Tuning a minibinder against an anti-sigma factor antagonist

The target, an anti-sigma factor antagonist from Actinocrispum wychmicini: MVSDGEALLLRYRVAPDVDATIVHVTGEIDLSTSTTFADAMTHALAGRTSVVVVDLEDVTFMGSIGLGQLVKAHDRAARSQRFLRIADGTAAAHRAIEVSGLDQVLSVFATVDDAIAG

The starting binder, 93 residues long: MEEEIKKLAEKIIDKVEEYVKNGKGESLESIVDWLYEEYSRIKKRLSPEEQKEFLARVFREIEQQAYERFDDKDLKGIFNAIYIIQHLFLDRL

This is the structural model for those sequences.
């Protein structure tokens, strides 16, 4: 279920692919939207696909709380023997991940197609 | 008010910079105590809904000012301190 985007600064959509689950995230990730982003991670991880792709290409701001939520999602996937992969689109999320040093922990790709391929 | 949010964020960023770059100045806990006292005064003028909006805008403004003020190579330490302040402050509420 996609949240109504008019009243929200963040929305997401979960889409299946053959052996992957893709969550497409759009908007701004900060304290005001953190519950929505946490819900997105929960729904992306609710299935049992071996690969989960978090598509952040349309994210226009990535705050430190969102980076923490990504790390938690990564750890949760790893505990279930799954791969969490990030498609950052070389935009706001890319900068946030790089300056935080999390590009050394997270599996980051430029596009969703690249992240699916691994 | 937007001006009050920007001034509060600027003061936090000044304190964080002193902490990170100089190894001196007040501790992160002291910065949190200062922010809590400032917020306690401000929230008396705000409804519960306005209080939530105010806090979200303050922390967003802090991070936006950090991006504008510091080069990427310096931001790791700055954001680590901001994250700790945010976590500690919200836990006290």
């Amino acid at each position: 279920m996609v949240s109504d985007g008019e009243a929200l600064l963040l929305r997401y959509r979960v889409a299946p692919d053959v052996d992957a689950t893709i969550v497409h995230v759009t908007g701004e990730i900060d304290l005001s939207t953190s519950t929505t982003f946490a819900d997105a991670m929960t729904h992306a991880l609710a299935g049992r696909t071996s690969v989960v792709v978090v598509d952040l290409e349309d994210v226009t701001f990535m705050g430190s709380i969102g980076l923490g939520q990504l790390v938690k999602a990564h750890d949760r996937a790893a505990r279930s023997q799954r791969f969490l992969r990030i498609a950052d689109g070389t935009a706001a999320a890319h900068r946030a991940i790089e300056v935080s040093g999390l590009d050394q922990v997270l599996s980051v790709f430029a596009t969703v197609d690249d992240a699916i391929a691994g | 008010m937007e001006e009050e949010i920007k001034k509060l964020a600027e003061k936090i960023i000044d304190k964080v910079e002193e902490y990170v770059k100089n190894g001196k100045g007040e501790s992160l806990e002291s910065i949190v105590d200062w922010l809590y006292e400032e917020y306690s005064r401000i929230k008396k003028r705000l409804s519960p809904e306005e209080q939530k909006e105010f806090l979200a805008r303050v922390f967003r403004e802090i991070e936006q000012q950090a991006y504008e003020r510091f080069d990427d190579k310096d931001l790791k330490g700055i954001f680590n301190a901001i994250y700790i302040i945010q976590h500690l402050f919200l836990d006290r509420l």

The site combines target loop residues Glu28, Asp30, Leu31, Ser32 and Phe61 through Gly63 with helical residues including Ser64, Ile65, Arg95, Val99 and Ser100. The binder meets it with helices 3 and 4. Nothing here is measured; every structure and outcome is a prediction. Residues belong to the binder unless called the target's, and each step is compared with the best design so far.

Should we expect Arg60 to Leu with Glu63 to Met to harm binding or help it? Predicted binding worsens greatly. In helix 3, Arg60 normally forms salt bridges with target Glu28 and Asp30, while Glu63 hydrogen-bonds to the side chain and backbone of target Ser64. Hydrophobic replacements cannot supply these bonds, which may explain why no reliable complex emerges.

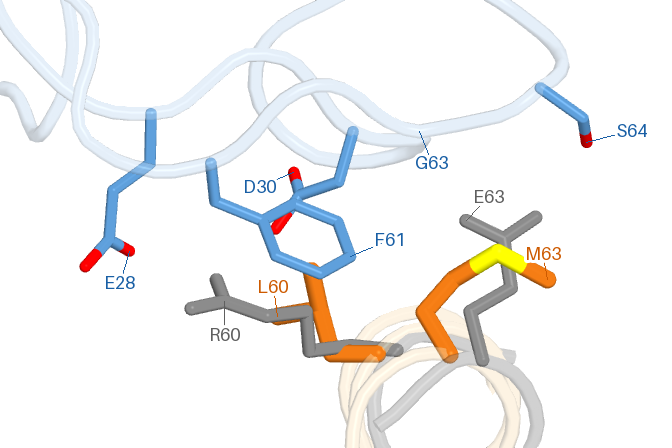
Glu63 to Met and Arg60 to Leu, overlaid on the earlier pose near target Glu28, Asp30 and Ser64, with old side chains gray, new ones orange and target residues blue. Dashes in these pictures mark polar contacts in a single prediction; some don't hold up in repeat predictions, and the text doesn't count them.

Is binding better after Phe59 to Gln and Lys76 to Arg? No, it is predicted to be much worse. Phe59 in helix 3 originally grazes target Leu31, and Lys76 in helix 4 rests against target Ser100. The variant has no dependable placement. Arginine keeps the charge, so losing the hydrophobic ring is a plausible, unproven cause.

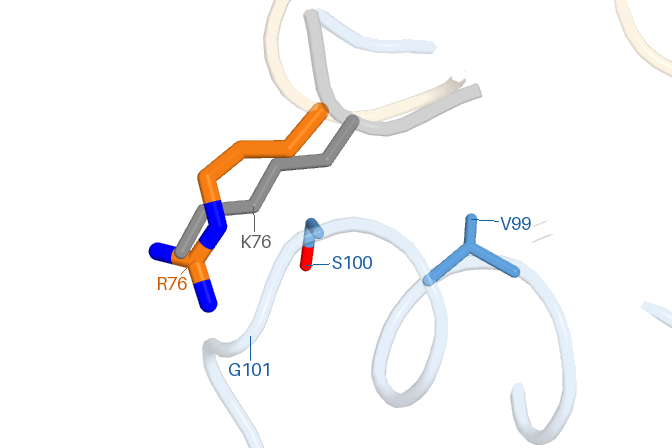
Lys76 to Arg beside target Val99, Ser100 and Gly101.

Would Asp72 to Asn with Leu75 to Lys make a worse binder or a better one? Far worse, by prediction. Both helix 4 residues lie against target Val99, and Asp72 also pairs with target Arg95. Removing the acid and adding a positive charge probably suits neither partner, and the docking becomes uncertain.

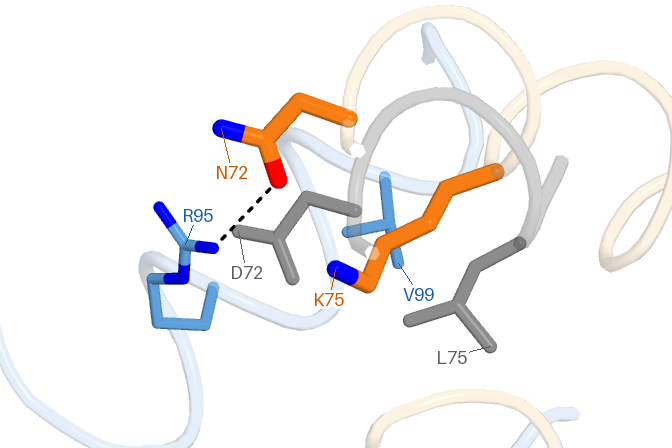
Leu75 to Lys and Asp72 to Asn beside target Arg95 and Val99.

Is a variant with Ala56 to Asp and Arg69 to Tyr expected to keep, gain or lose binding? It is likely to gain. Both sit in helix 3, where position 56 still touches target Ser32 and position 69 has no lasting target contact. Phe59 now packs against target Leu31, and Tyr67 gains hydrogen bonds with target Met62 and Arg95, suggesting better seating of the helix. Both replacements carry forward.

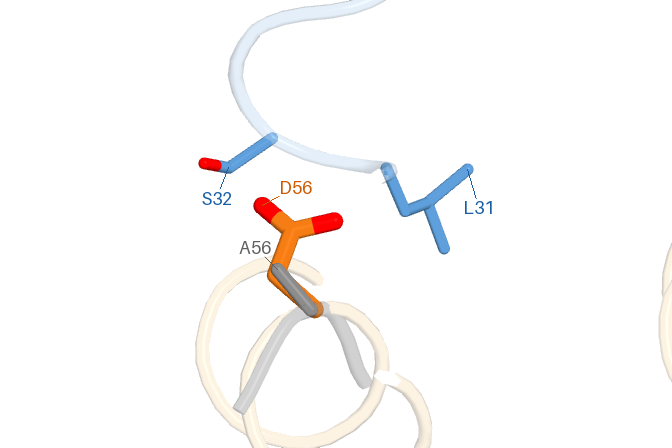
Ala56 to Asp beside target Leu31 and Ser32.

How does Asp72 to Asn with Tyr83 to His compare with the best design so far? It underperforms in the model. In helix 4, the salt bridge to target Arg95 becomes a hydrogen bond, and the smaller His83 only brushes target Ser64 and Ile65, where tyrosine packs against Ser64. Either change could account for the decline.

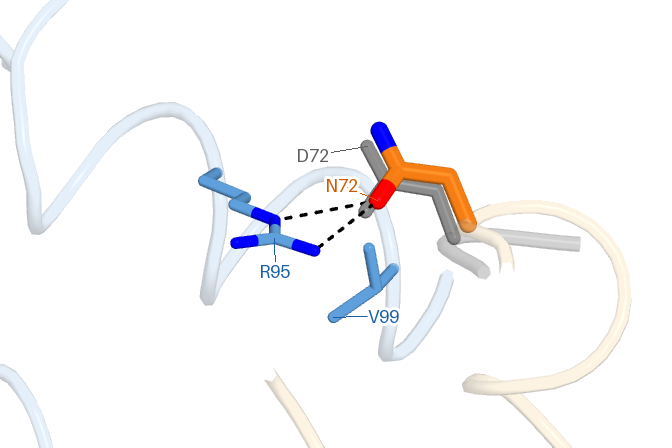
Asp72 to Asn beside target Arg95 and Val99.

Should we expect harm or help from Arg60 to Met, Tyr83 to Leu and Leu90 to Val? Severe harm is predicted, with no trustworthy arrangement of the chains. Methionine cannot form the salt bridges to target Glu28 and Asp30, and the smaller helix 4 side chains may fall short of target Ser64 and Leu31.

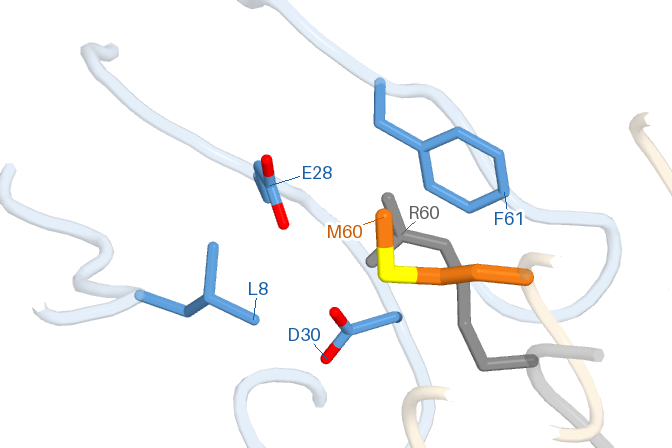
Arg60 to Met beside target Leu8, Glu28, Asp30 and Phe61.

Is binding better after Lys7 to Arg, Gln64 to Glu and His87 to Glu? Better, yes, according to the model. In helix 3, Glu64 packs against target Phe61, which glutamine only skims, and Asp56 gains contact with target Leu31. Positions 7 and 87, in helices 1 and 4, stay clear of the target. The credit cannot be divided, and all three are kept.

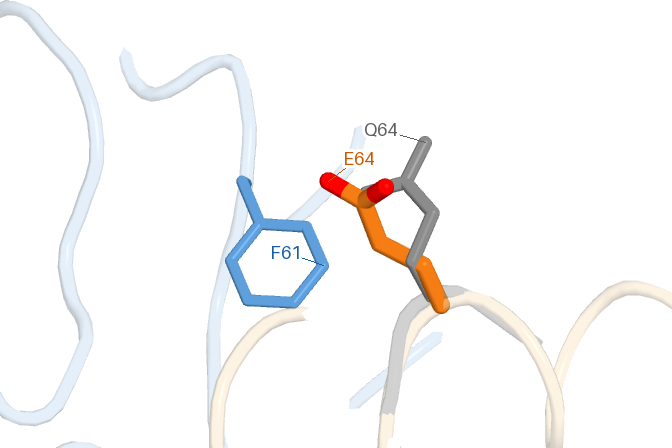
Gln64 to Glu beside target Phe61.

Would Glu26 to Ile with Phe79 to Leu make binding worse or better? Predicted binding is better. Loop position 26 has no stable target contact, Leu79 in helix 4 touches target Val99 more lightly than phenylalanine, and Glu64 loses its packing against target Phe61. These contacts do not explain the gain. Both replacements carry forward.

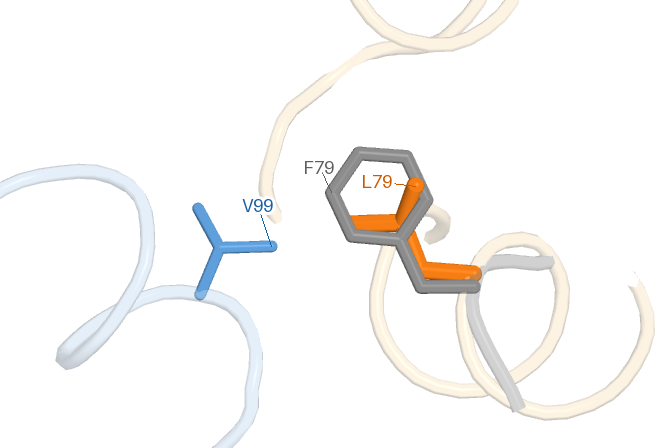
Phe79 to Leu beside target Val99.

With Phe59 to Tyr, Glu63 to Lys and Tyr83 to Thr, is binding kept, gained or lost? A large loss is expected, and the binder finds no convincing position. Lysine cannot accept the hydrogen bonds from target Ser64, threonine lacks the ring that covers target Ser64 and Ile65, and Tyr59 would bring a hydroxyl near hydrophobic target Leu31. Any of these may contribute.

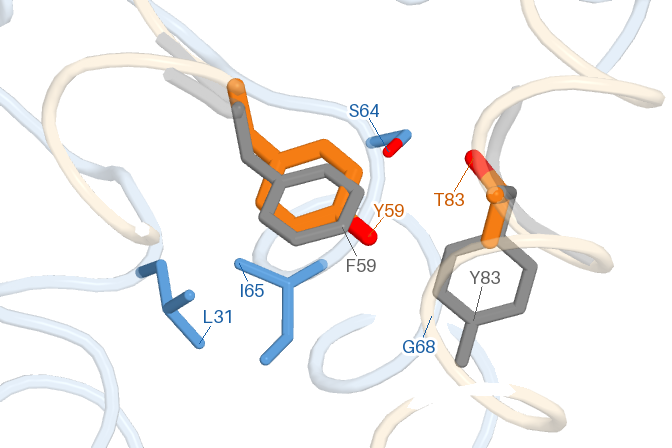
Tyr83 to Thr and Phe59 to Tyr, overlaid on the earlier pose near target Leu31, Ser64 and Ile65.

How do Lys52 to Phe, Leu55 to Val and Asp56 to Ala together affect binding? The variant roughly matches the best design so far in the model, and is not adopted. Along helix 3, Phe52 packs against target Leu31 and Ser32, where lysine only grazes Ser32. Positions 55 and 56 keep their contacts, but Phe59 loses its packing against target Leu31, perhaps cancelling any benefit.

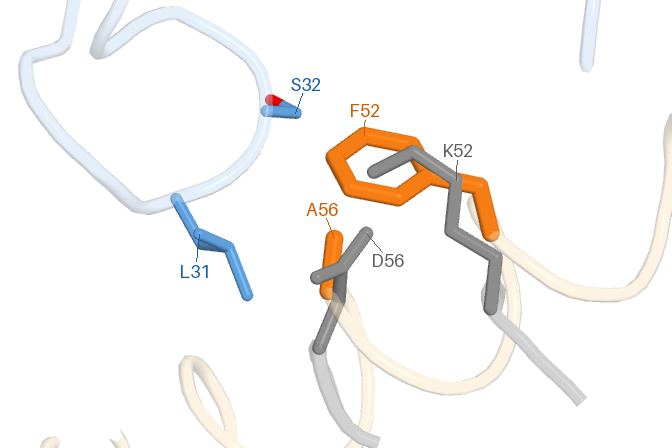
Asp56 to Ala and Lys52 to Phe beside target Leu31 and Ser32.

Should we expect Asp56 to Asn with Leu90 to Ala to hurt or help? Binding is predicted to suffer badly. Asn56 retains target Ser32, but both positions lose contact with target Leu31. Alanine is probably too short to cover that hydrophobic side chain from helix 4.

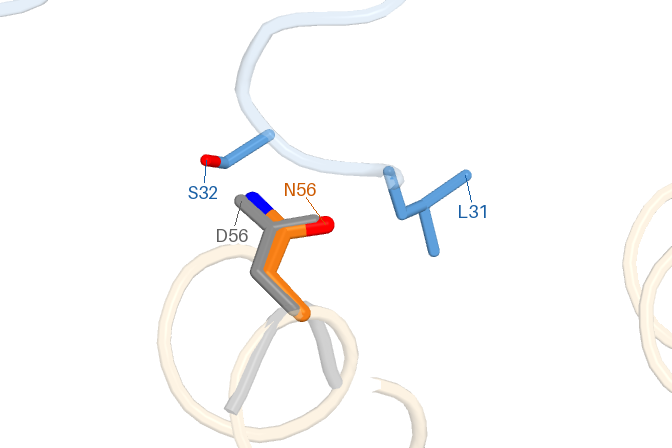
Asp56 to Asn beside target Leu31 and Ser32.

Is binding better after Val16 to Leu and Lys52 to Phe? No, the computed result is far worse. Position 16 in helix 1 stays off the target, while Phe52 presses closer to target Ser32. Asp56 gains a hydrogen bond there but approaches the like-charged target Asp30, and Phe59, Arg60 and Asp72 each lose packing. Repulsion and looser seating may both matter.

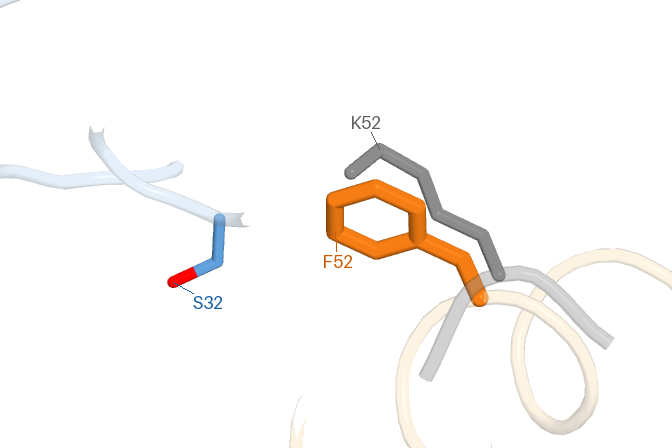
Lys52 to Phe beside target Ser32.

Would Asp56 to Ala with Tyr67 to Phe make the binder worse or better? Worse, the model suggests. Ala56 keeps the same contacts. Phe67 in helix 3 still lies against target Arg95, adding a backbone hydrogen bond to it and contact with target Ala96. Phe59 slips from target Leu31, but the contacts give no clear explanation.

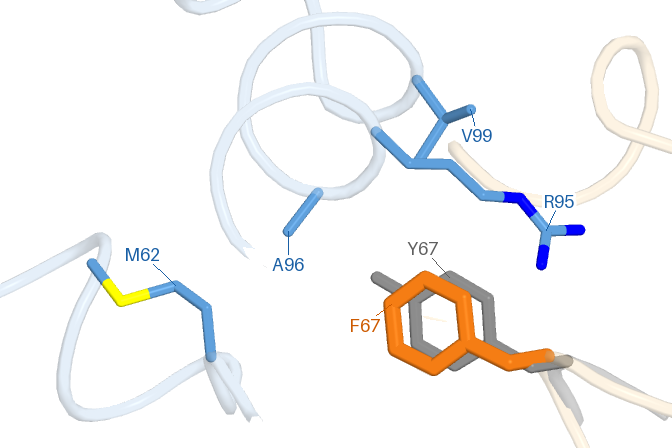
Tyr67 to Phe beside target Met62, Arg95, Ala96 and Val99.

Do Asp56 to Leu, Glu63 to Ser and Asp72 to Trp keep, gain or lose binding? A heavy loss is likely, with no credible complex modelled. Serine is probably too short to bond with target Ser64, tryptophan cannot form a salt bridge with target Arg95, and leucine adds bulk near target Leu31 and Ser32.

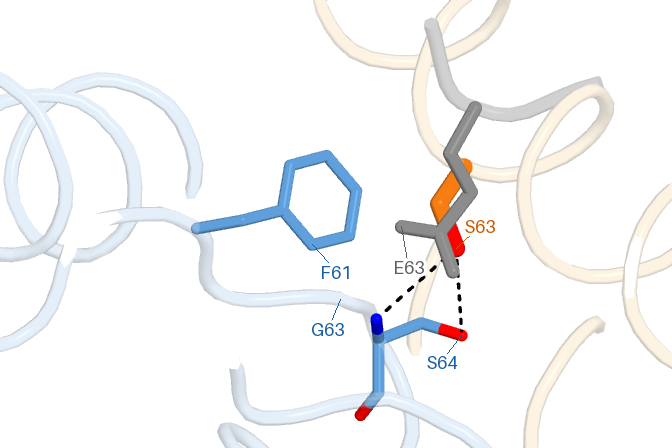
Glu63 to Ser beside target Phe61, Gly63 and Ser64.

How does Lys52 to Phe with Tyr67 to Phe compare with the best design so far? Its predicted binding falls far short. The original residues touch target Ser32 and Arg95, but the variant cannot be placed with confidence. Each replacement allows a complex in another combination, so the cause is unclear.

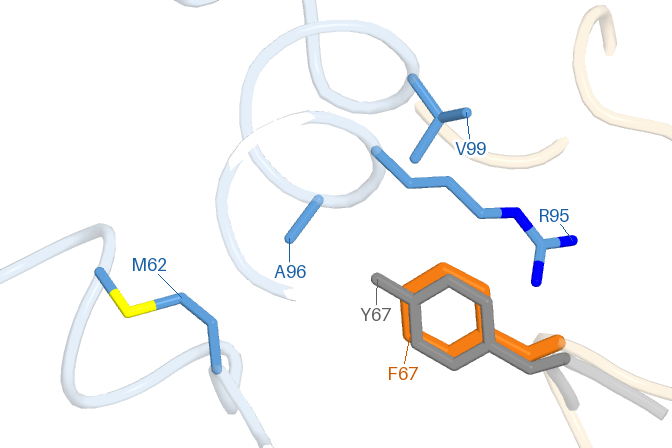
Tyr67 to Phe beside target Met62, Arg95, Ala96 and Val99.

Should we expect harm or help from Ser27 to Thr with Phe70 to Leu? Predicted binding drops sharply. Neither loop position holds a target contact before or after, and Glu64 and Tyr67 even gain contacts. The interface does not explain this; the loops may matter to the binder's own fold.

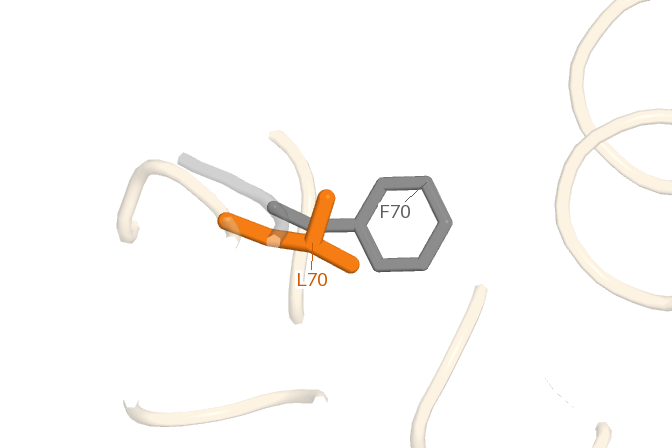
Phe70 to Leu, with no target residue close enough to draw.

Is binding better after Asp56 to Asn, Gln86 to Arg and Leu90 to Tyr? No, it is modelled as much worse. Asn56 and Tyr90 keep their partners. In helix 4, Arg86 packs against target Leu31 and Ile65, which glutamine only brushes, and hydrogen-bonds to target Ser64. However, Tyr83 loses its packing against target Ile65. Crowding a hydrophobic patch with large polar groups may outweigh the new contacts.

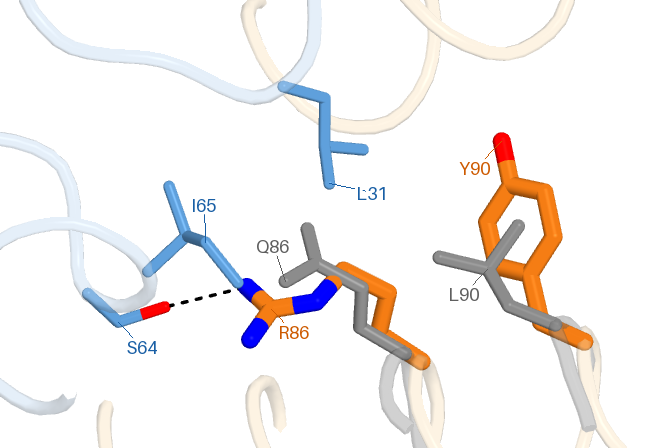
Gln86 to Arg and Leu90 to Tyr beside target Leu31, Ser64 and Ile65.

Would Arg60 to Ile with Leu75 to Ile make binding worse or better? Far worse is the prediction, with no settled binding mode. Ile60 cannot pair with target Glu28 and Asp30, the likelier cause, although the different branching of Ile75 could also disturb the fit against target Val99.

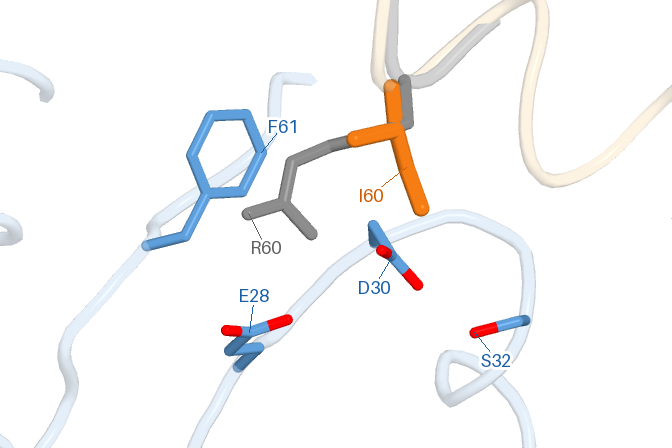
Arg60 to Ile, overlaid on the earlier pose near target Glu28, Asp30, Ser32 and Phe61.

The best design overall carries Lys7 to Arg, Glu26 to Ile, Ala56 to Asp, Gln64 to Glu, Arg69 to Tyr, Phe79 to Leu and His87 to Glu. It is predicted to bind far better than the start, with a confidently modelled interface.

Its sequence: MEEEIKRLAEKIIDKVEEYVKNGKGISLESIVDWLYEEYSRIKKRLSPEEQKEFLDRVFREIEEQAYEYFDDKDLKGILNAIYIIQELFLDRL

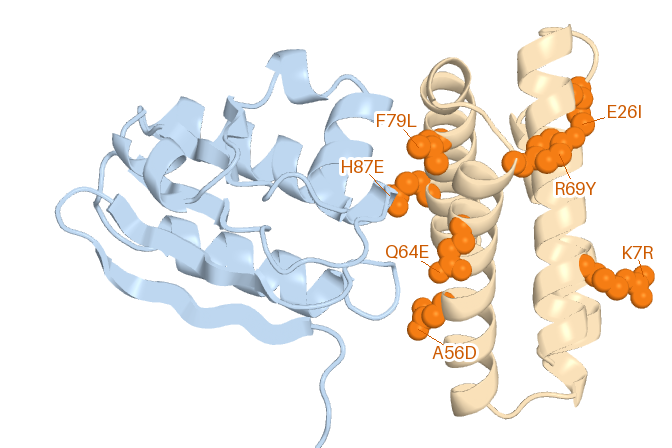
The final complex, with the target pale blue, the binder pale orange and side chains that differ from the start as orange spheres.

The predictions favor a binder with three polar anchors: Arg60 for target Glu28 and Asp30, Glu63 for target Ser64, and Asp72 for target Arg95. Around these, they favor hydrophobic Phe59 and Leu90 against target Leu31, Leu75 against target Val99, Tyr83 over target Ser64 and Ile65, and Tyr67 along target Arg95. Lys76 meets target Ser100, and a small residue at 56 fits beside target Ser32.

Since replacements always come in groups, individual preferences remain inferences. The predictions argue against removing the anchors' charges, shrinking positions 83 or 90, crowding target Leu31 and Ile65 with large polar side chains, and assuming that loops away from the interface can change freely.